The target is a Roadblock/LAMTOR2 domain-containing protein from Cryptococcus.

Target sequence: MEQLASHPNVIGTIILSRTDNAIIKTTGNVFDGEGGKRYAAAVENIVKSVADALAACTDGEKDELRFMRIRTMKHELIITPDEKYILVVLQDPGQ

Starting nanobody, numbered sequentially along the chain: QVQLQESGGGLVQAGGSLRLSCAASGNFLSILAMGWYRQAPGKEREFVAAIYINDFTDYADSVKGRFTISRDNAKNTVYLQMNSLKPEDTAVYYCASILDDYWGQGTQVTVSS

Predicted structure:
Amino acid sequence: MEQLASHPNVIGTIILSRTDNAIIKTTGNVFDGEGGKRYAAAVENIVKSVADALAACTDGEKDELRFMRIRTMKHELIITPDEKYILVVLQDPGQ
Amino acid sequence: QVQLQESGGGLVQAGGSLRLSCAASGNFLSILAMGWYRQAPGKEREFVAAIYINDFTDYADSVKGRFTISRDNAKNTVYLQMNSLKPEDTAVYYCASILDDYWGQGTQVTVSS
Repeated sequence: MEQLASHPNVIGTIILSRTDNAIIKTTGNVFDGEGGKRYAAAVENIVKSVADALAACTDGEKDELRFMRIRTMKHELIITPDEKYILVVLQDPGQ
Repeated sequence: QVQLQESGGGLVQAGGSLRLSCAASGNFLSILAMGWYRQAPGKEREFVAAIYINDFTDYADSVKGRFTISRDNAKNTVYLQMNSLKPEDTAVYYCASILDDYWGQGTQVTVSS
């Protein structure tokens, strides 16, 4: 498991399909099995909830959520939604 | 499998500019998010810049405002434009897939005073 040790700070990654909500690929032991499924479901809910909340703040004009960086005490979660995919990077906060 | 090949390094005086290129081939999912990293002698490899699937970018604080990462998807090539170079930017620069552990061989950048 030397792959992720070569990237500073990265703990794991997920590629999600937006068309069928499937996990396409994961890296990092944190996302093996049920861990990956829980994070994938959480990320899909976060993306939808944030997009819906922000849409409620405008006059119904459609906008597009393109990037989120969520930092907690222990982690940083980078979420990059696209038309086809959601890319997820879980990493150390760096500081 | 992904193959990454950097080019564009060299010797430059402080205040100068260089543009690095990283040609990528192979599994397209692995190259959806790409980054540049650097390693100076005796130091740990450090993050420099990232570009994600929707071309959103991120930078290390030490290079923000001086370096620009970009991508040409038609050529599967990622660039790092480095302006206002300083001697402390001297390092081997690597491009890599952020989504897995594929790395280029590295290209040397040397900034003289």

All structures and binding effects described here are computed predictions, not laboratory measurements.

The first variant carries Phe56Trp in CDR2, and predicted affinity is essentially unchanged. Either ring rests against target Phe67, so the larger indole appears to add nothing useful. The starting design remains the reference, the best design so far, on which each new variant is built.

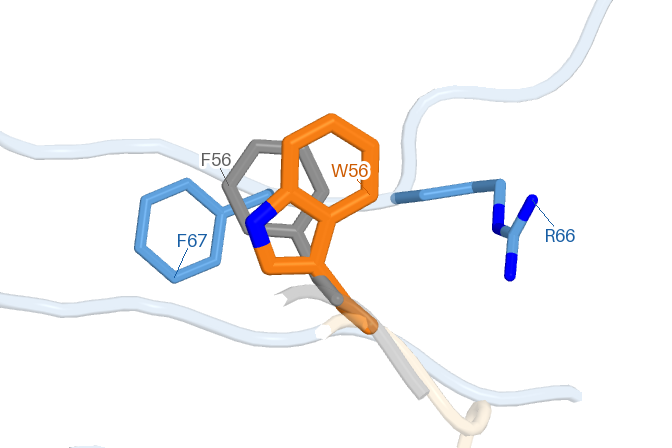
Phe56Trp beside target Arg66 and Phe67, with the old side chain gray, the new one orange and target residues blue. Throughout, dashed lines are the polar contacts of just the one model drawn; the text follows the consensus of the predictions, so the two can differ.

Asn54Arg, also in CDR2, is computed to be unfavorable. Asn54 lies against target Arg66, hydrogen-bonds to it through its own backbone, and also bonds to the backbones of target Arg66 and Pro81. The variant cannot be placed reliably, but a long cation plausibly fits poorly where a short amide sits beside a target arginine.

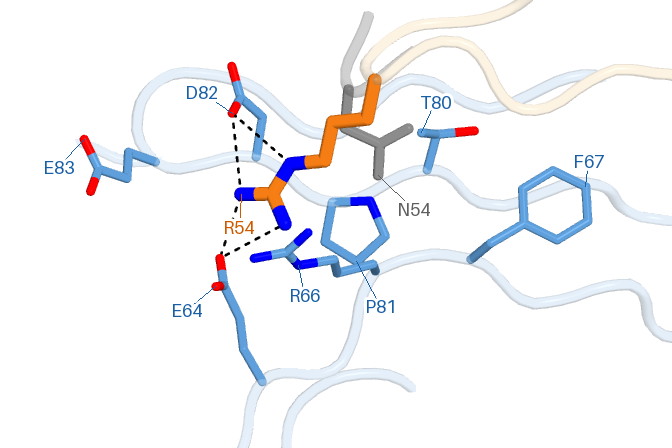
Asn54Arg near target Arg66, Pro81 and Asp82.

With Leu32Val in CDR1 and Tyr52Trp in CDR2, predicted affinity decreases. In the reference, Leu32 touches target Tyr85 and Leu87, while Tyr52 covers target Phe67, Ile78 and Thr80. Shrinking one side chain and enlarging the other may spoil this largely nonpolar fit, although no dependable pose emerges to show how.

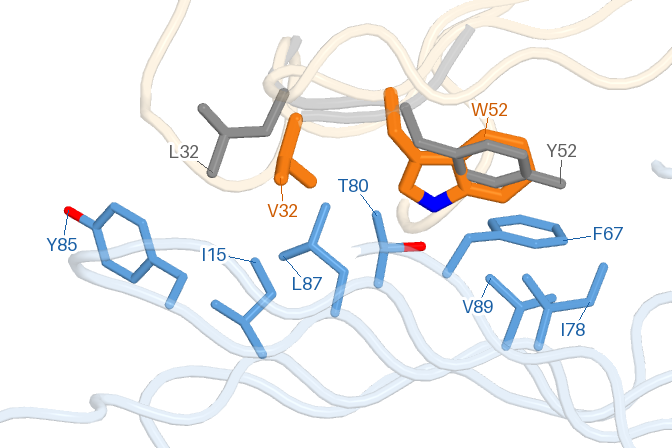
Tyr52Trp and Leu32Val, laid onto the reference pose, with target Phe67, Ile78, Tyr85 and Leu87.

A variant combining Asp58Gly in CDR2 with Leu99Glu in CDR3 is predicted to bind worse. Glycine gives up the salt bridge to target Arg69. Glu99 keeps a backbone hydrogen bond to target Thr13 and contact with Ile15, but loses leucine's bond to Thr27 and packing against Thr13 and Leu87. The missing ion pair, the new charge on a nonpolar surface, or both could be responsible.

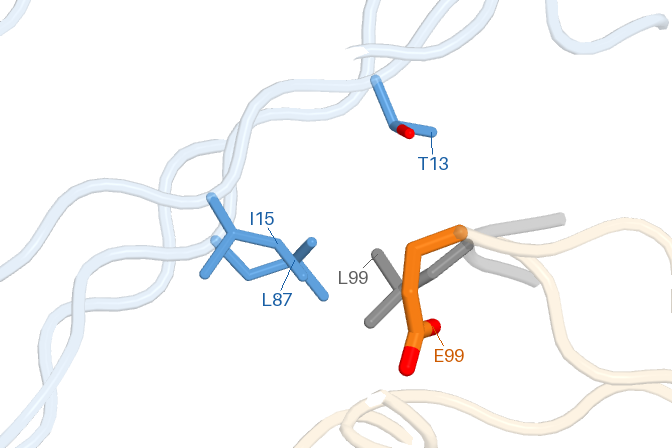
Leu99Glu with target Thr13, Ile15 and Leu87.

Leu99Met increases predicted affinity. Methionine preserves the packing against target Thr13, Ile15 and Leu87 and extends to Val89, though the backbone bond to Thr27 disappears. Its flexible, nonpolar chain probably adapts well to these strands. Elsewhere, binder Phe28 meets target Tyr85 and binder Tyr37 hydrogen-bonds to target His7, while binder Ser30 loses its bond to target Lys25. This variant becomes the reference.

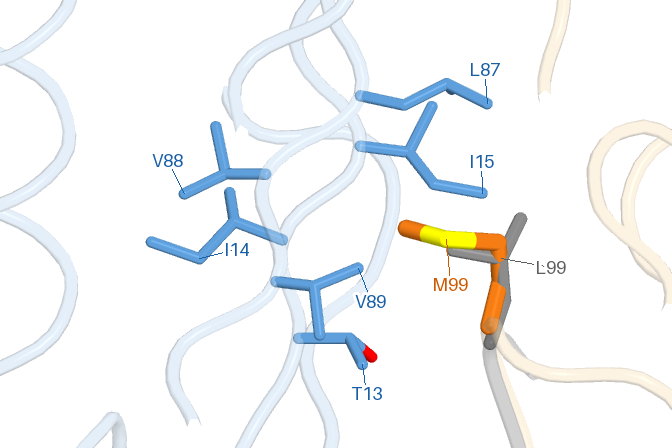
Leu99Met with target Thr13, Ile15, Leu87 and Val89.

In CDR1, the replacement Leu29Asn is computed to be unfavorable. Leucine leans on target Tyr85, whereas asparagine finds no lasting partner, suggesting that an amide substitutes poorly for a hydrocarbon here. The nanobody shifts, and its Tyr37 and Ser97 lose their hydrogen bonds to target His7.

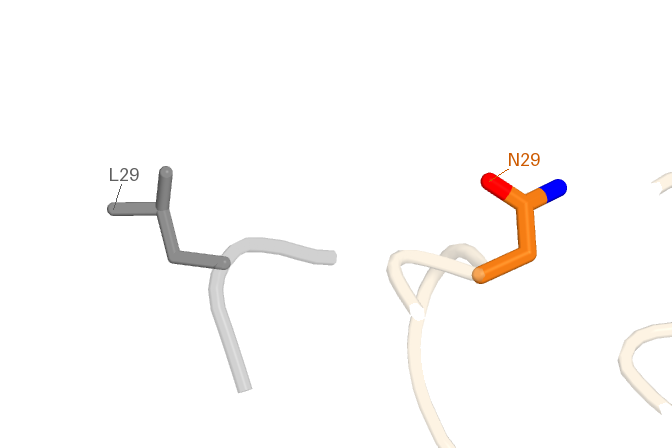
Leu29Asn, with the old binder laid onto the new pose and no target residue near enough to draw.

Predicted affinity decreases sharply when Ser30Asn is paired with Ser97His. Asn30 hydrogen-bonds to target Lys25, which serine only grazed, but His97 loses the backbone bond to target His7 and has no stable contact. The pose moves, and binder Phe28, Leu32 and Tyr37 lose packing. The bulkier histidine may disturb CDR3, though the two effects cannot be separated.

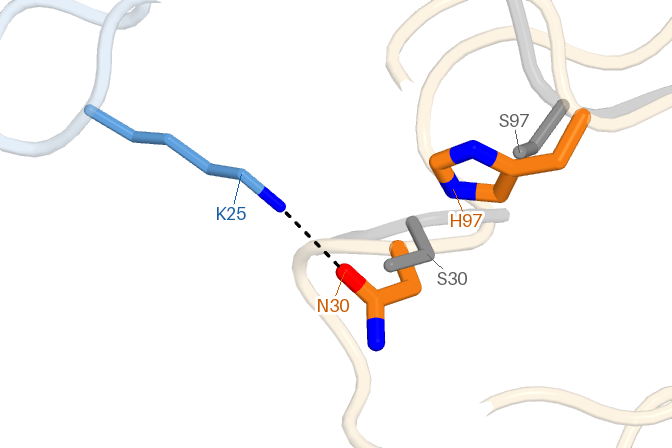
Ser30Asn and Ser97His, shown with target Lys25.

The Tyr52Leu variant is predicted to bind much worse. Tyrosine spans target Phe67, Ile78 and Thr80, and with leucine no trustworthy arrangement of the complex is found. A flat ring may suit this surface better than a branched aliphatic group.

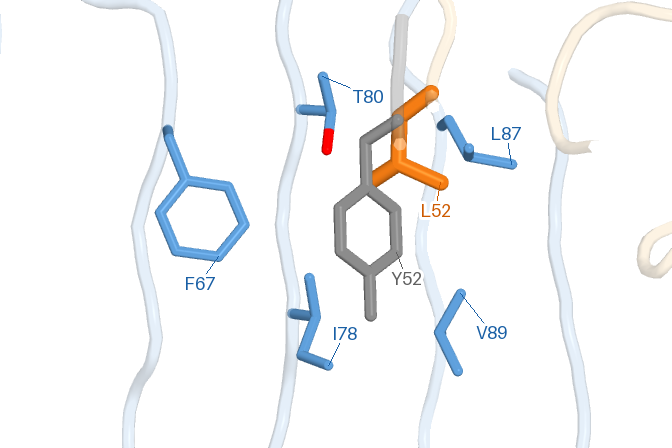
Tyr52Leu with target Phe67, Ile78 and Thr80.

Leu32Val, now on its own, decreases predicted affinity. Leucine reaches target Leu87, while the shorter valine only brushes it and Ile15. The nanobody resettles, with its Phe28 and Leu29 leaving target Tyr85, so leucine's reach seems to help seat CDR1.

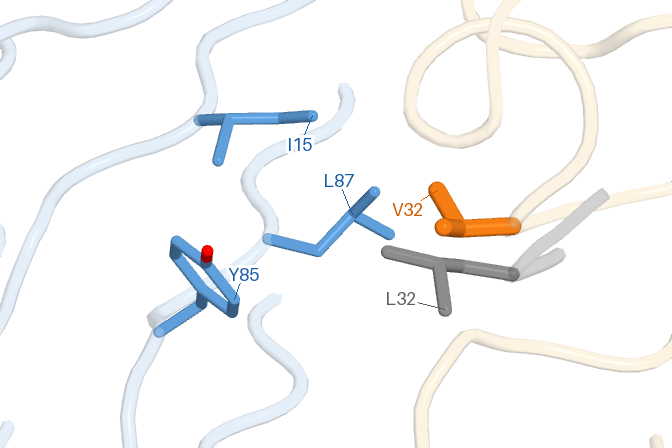
Leu32Val with target Ile15, Tyr85 and Leu87.

Together, Leu29Tyr and Ser30Ile are computed to be unfavorable. Tyr29 retains target Tyr85 and adds Ile15 and Ile24, while Ile30 lacks even serine's faint contact with target Lys25. In the shifted pose, however, framework Tyr37 parts from target His7 and Pro8. The local gain may be outweighed by this loss elsewhere.

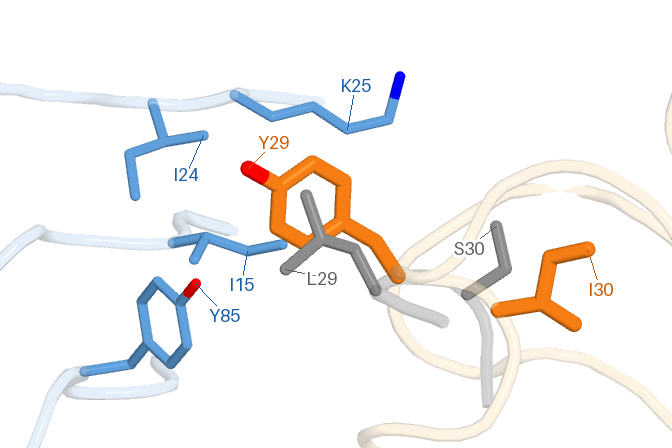
Leu29Tyr and Ser30Ile with target Ile15, Ile24, Lys25 and Tyr85.

The variant with Leu32Tyr and Phe56Tyr is predicted to bind worse. Position 32 trades target Leu87 for Tyr85, which binder Phe28 and Leu29 no longer touch, as though the new ring crowds them out. Tyr56 stays on target Phe67 but lacks the Arg66 contact that Phe56 makes in the current reference.

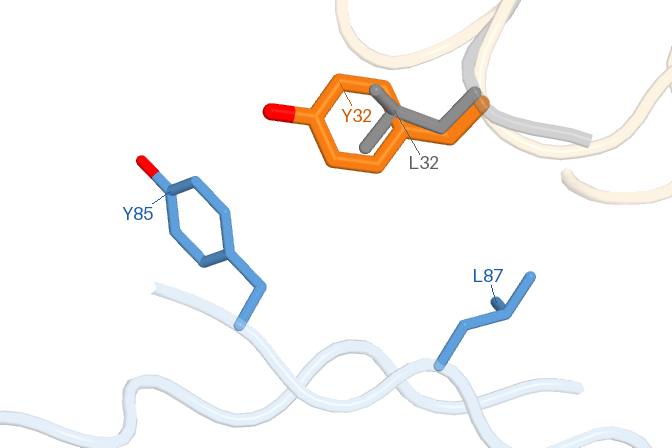
Leu32Tyr with target Tyr85 and Leu87.

With Leu29Gly, predicted affinity decreases. The side chain that met target Tyr85 is gone, and glycine hardly reaches target Ile15. The pose changes, and binder Tyr37 and Asp100 lose hydrogen bonds to target His7. Every replacement tried at position 29 moves the nanobody, which suggests that leucine helps set its orientation.

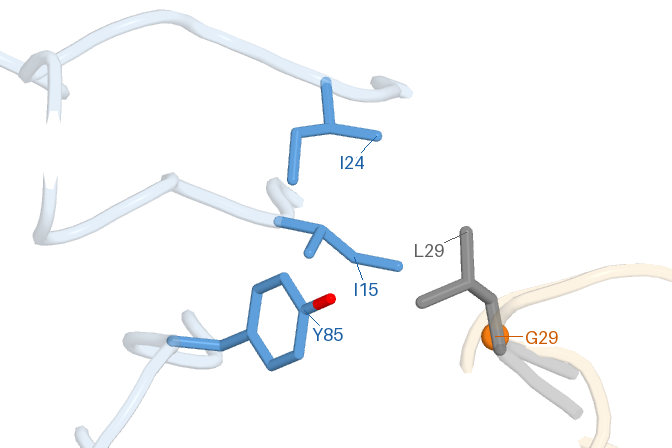
Leu29Gly with target Ile15, Ile24 and Tyr85.

Phe56Tyr alone is computed to be neutral, and the reference stands. The ring keeps target Phe67 and releases Arg66 at no evident cost. This points to Leu32Tyr as the likely liability in the earlier pair.

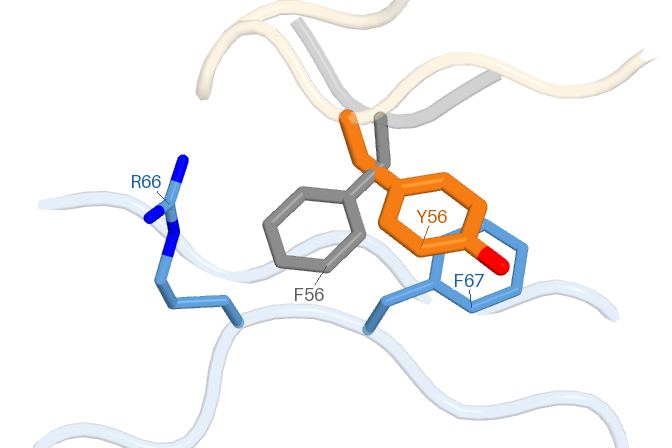
Phe56Tyr with target Arg66 and Phe67.

Combining Ala33Val with Met99Ile decreases predicted affinity. Val33 presses on target Leu87, which alanine scarcely reached, but binder Leu32 loses that contact. Ile99 keeps target Thr13 and Ile15 and adds Lys25, while giving up Leu87, Val89 and the backbone bond to Thr13. The accompanying shift draws binder Tyr37 away from target His7, and either replacement could be the cause.

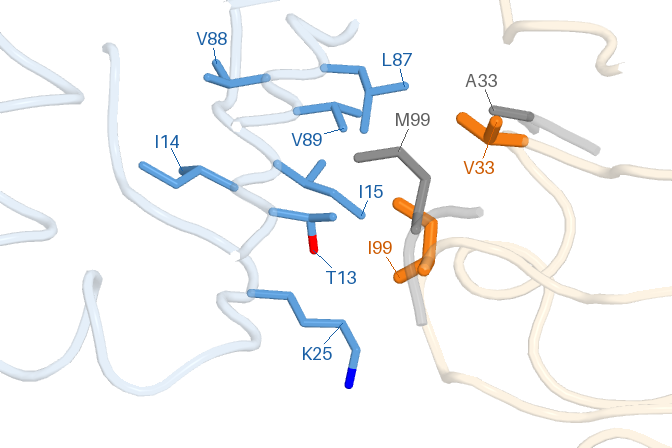
Met99Ile and Ala33Val with target Thr13, Ile15, Lys25, Leu87 and Val89.

Combining Tyr52His with Met99Val increases predicted affinity. His52 keeps target Ile78 and exchanges Phe67 and Thr80 for Leu87 and Val89. Those are the residues that position 99 vacates, as valine packs only against target Thr13 and Ile15, without the backbone bond. Binder Leu29 and Leu32 gain target Ile15, Leu32 leaves Leu87, and binder Tyr37 moves its hydrogen bond from target His7 to Asn9. The replacements may be complementary, but neither is tested alone. Both pass into the new reference.

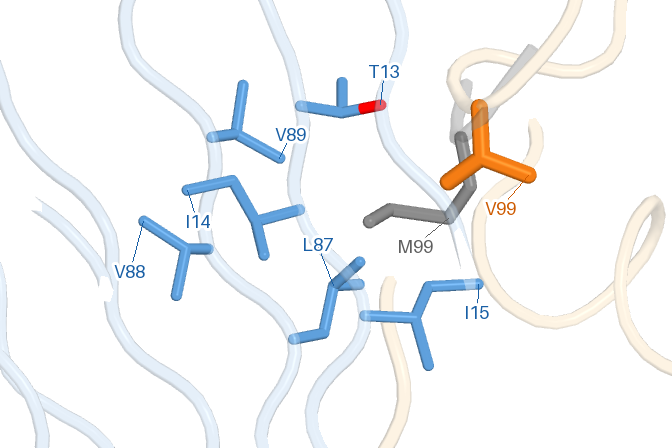
Met99Val with target Thr13, Ile15, Leu87 and Val89.

Asp101Val, in CDR3, is computed to be unfavorable. Aspartate merely skims target Ser6 and His7, whereas valine settles against target Val10 and Thr27. The nanobody moves, and its Tyr37 loses both the packing against target His7 and the bond to Asn9. The new nonpolar contact apparently fails to repay these losses.

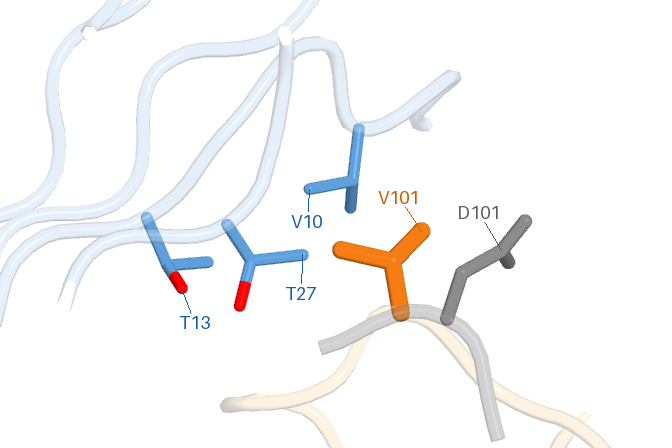
Asp101Val with target Val10, Thr13 and Thr27, the old binder laid onto the new pose.

The best design overall therefore carries Tyr52His and Leu99Val, the latter reached by way of methionine. It is predicted to bind far better than the starting nanobody, with moderate confidence in the modelled interface.

Final sequence: QVQLQESGGGLVQAGGSLRLSCAASGNFLSILAMGWYRQAPGKEREFVAAIHINDFTDYADSVKGRFTISRDNAKNTVYLQMNSLKPEDTAVYYCASIVDDYWGQGTQVTVSS

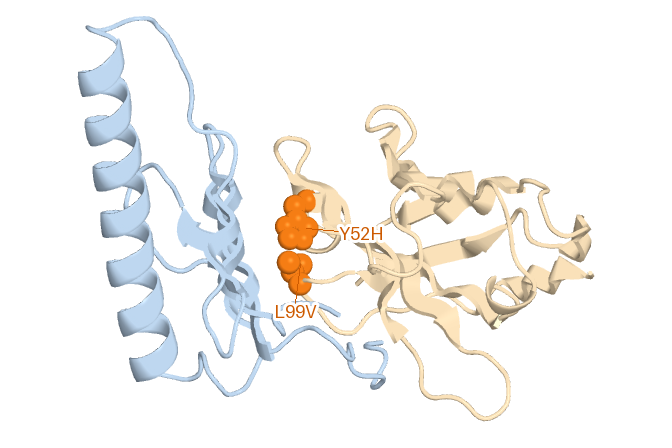
The final complex, with the target pale blue, the binder pale orange and side chains that differ from the start as orange spheres.

The predictions favor a binder that covers the target's nonpolar strand surface, around Ile15, Ile78, Tyr85, Leu87 and Val89, with side chains of well-matched size. Binder positions 52 and 99 are best chosen together: a ring at 52 and a nonpolar residue at 99, with histidine and valine the best pairing examined. Leucine is preferred at 29 and 32, while position 56 accepts phenylalanine, tyrosine or tryptophan against target Phe67.

Around this core, the favored design keeps a set of polar anchors. Binder Asn54 bonds to the target backbone at Arg66 and Pro81, and binder Asp55 and Asp58 pair with target Arg66 and Arg69, respectively. The target loop from Ser6 to Asn9 is held by binder Tyr37 and Trp103 and the backbones of Ser97 and Asp100.

In the binder, the predictions argue against arginine at 54, leucine at 52, valine at 101, and shrinking 29 or 32. Less certainly, since they appear only in pairs, tyrosine at 32, glycine at 58, histidine at 97 and glutamate at 99 are also disfavored. An added contact is not expected to help when it pulls the nanobody away from the target's His7 loop.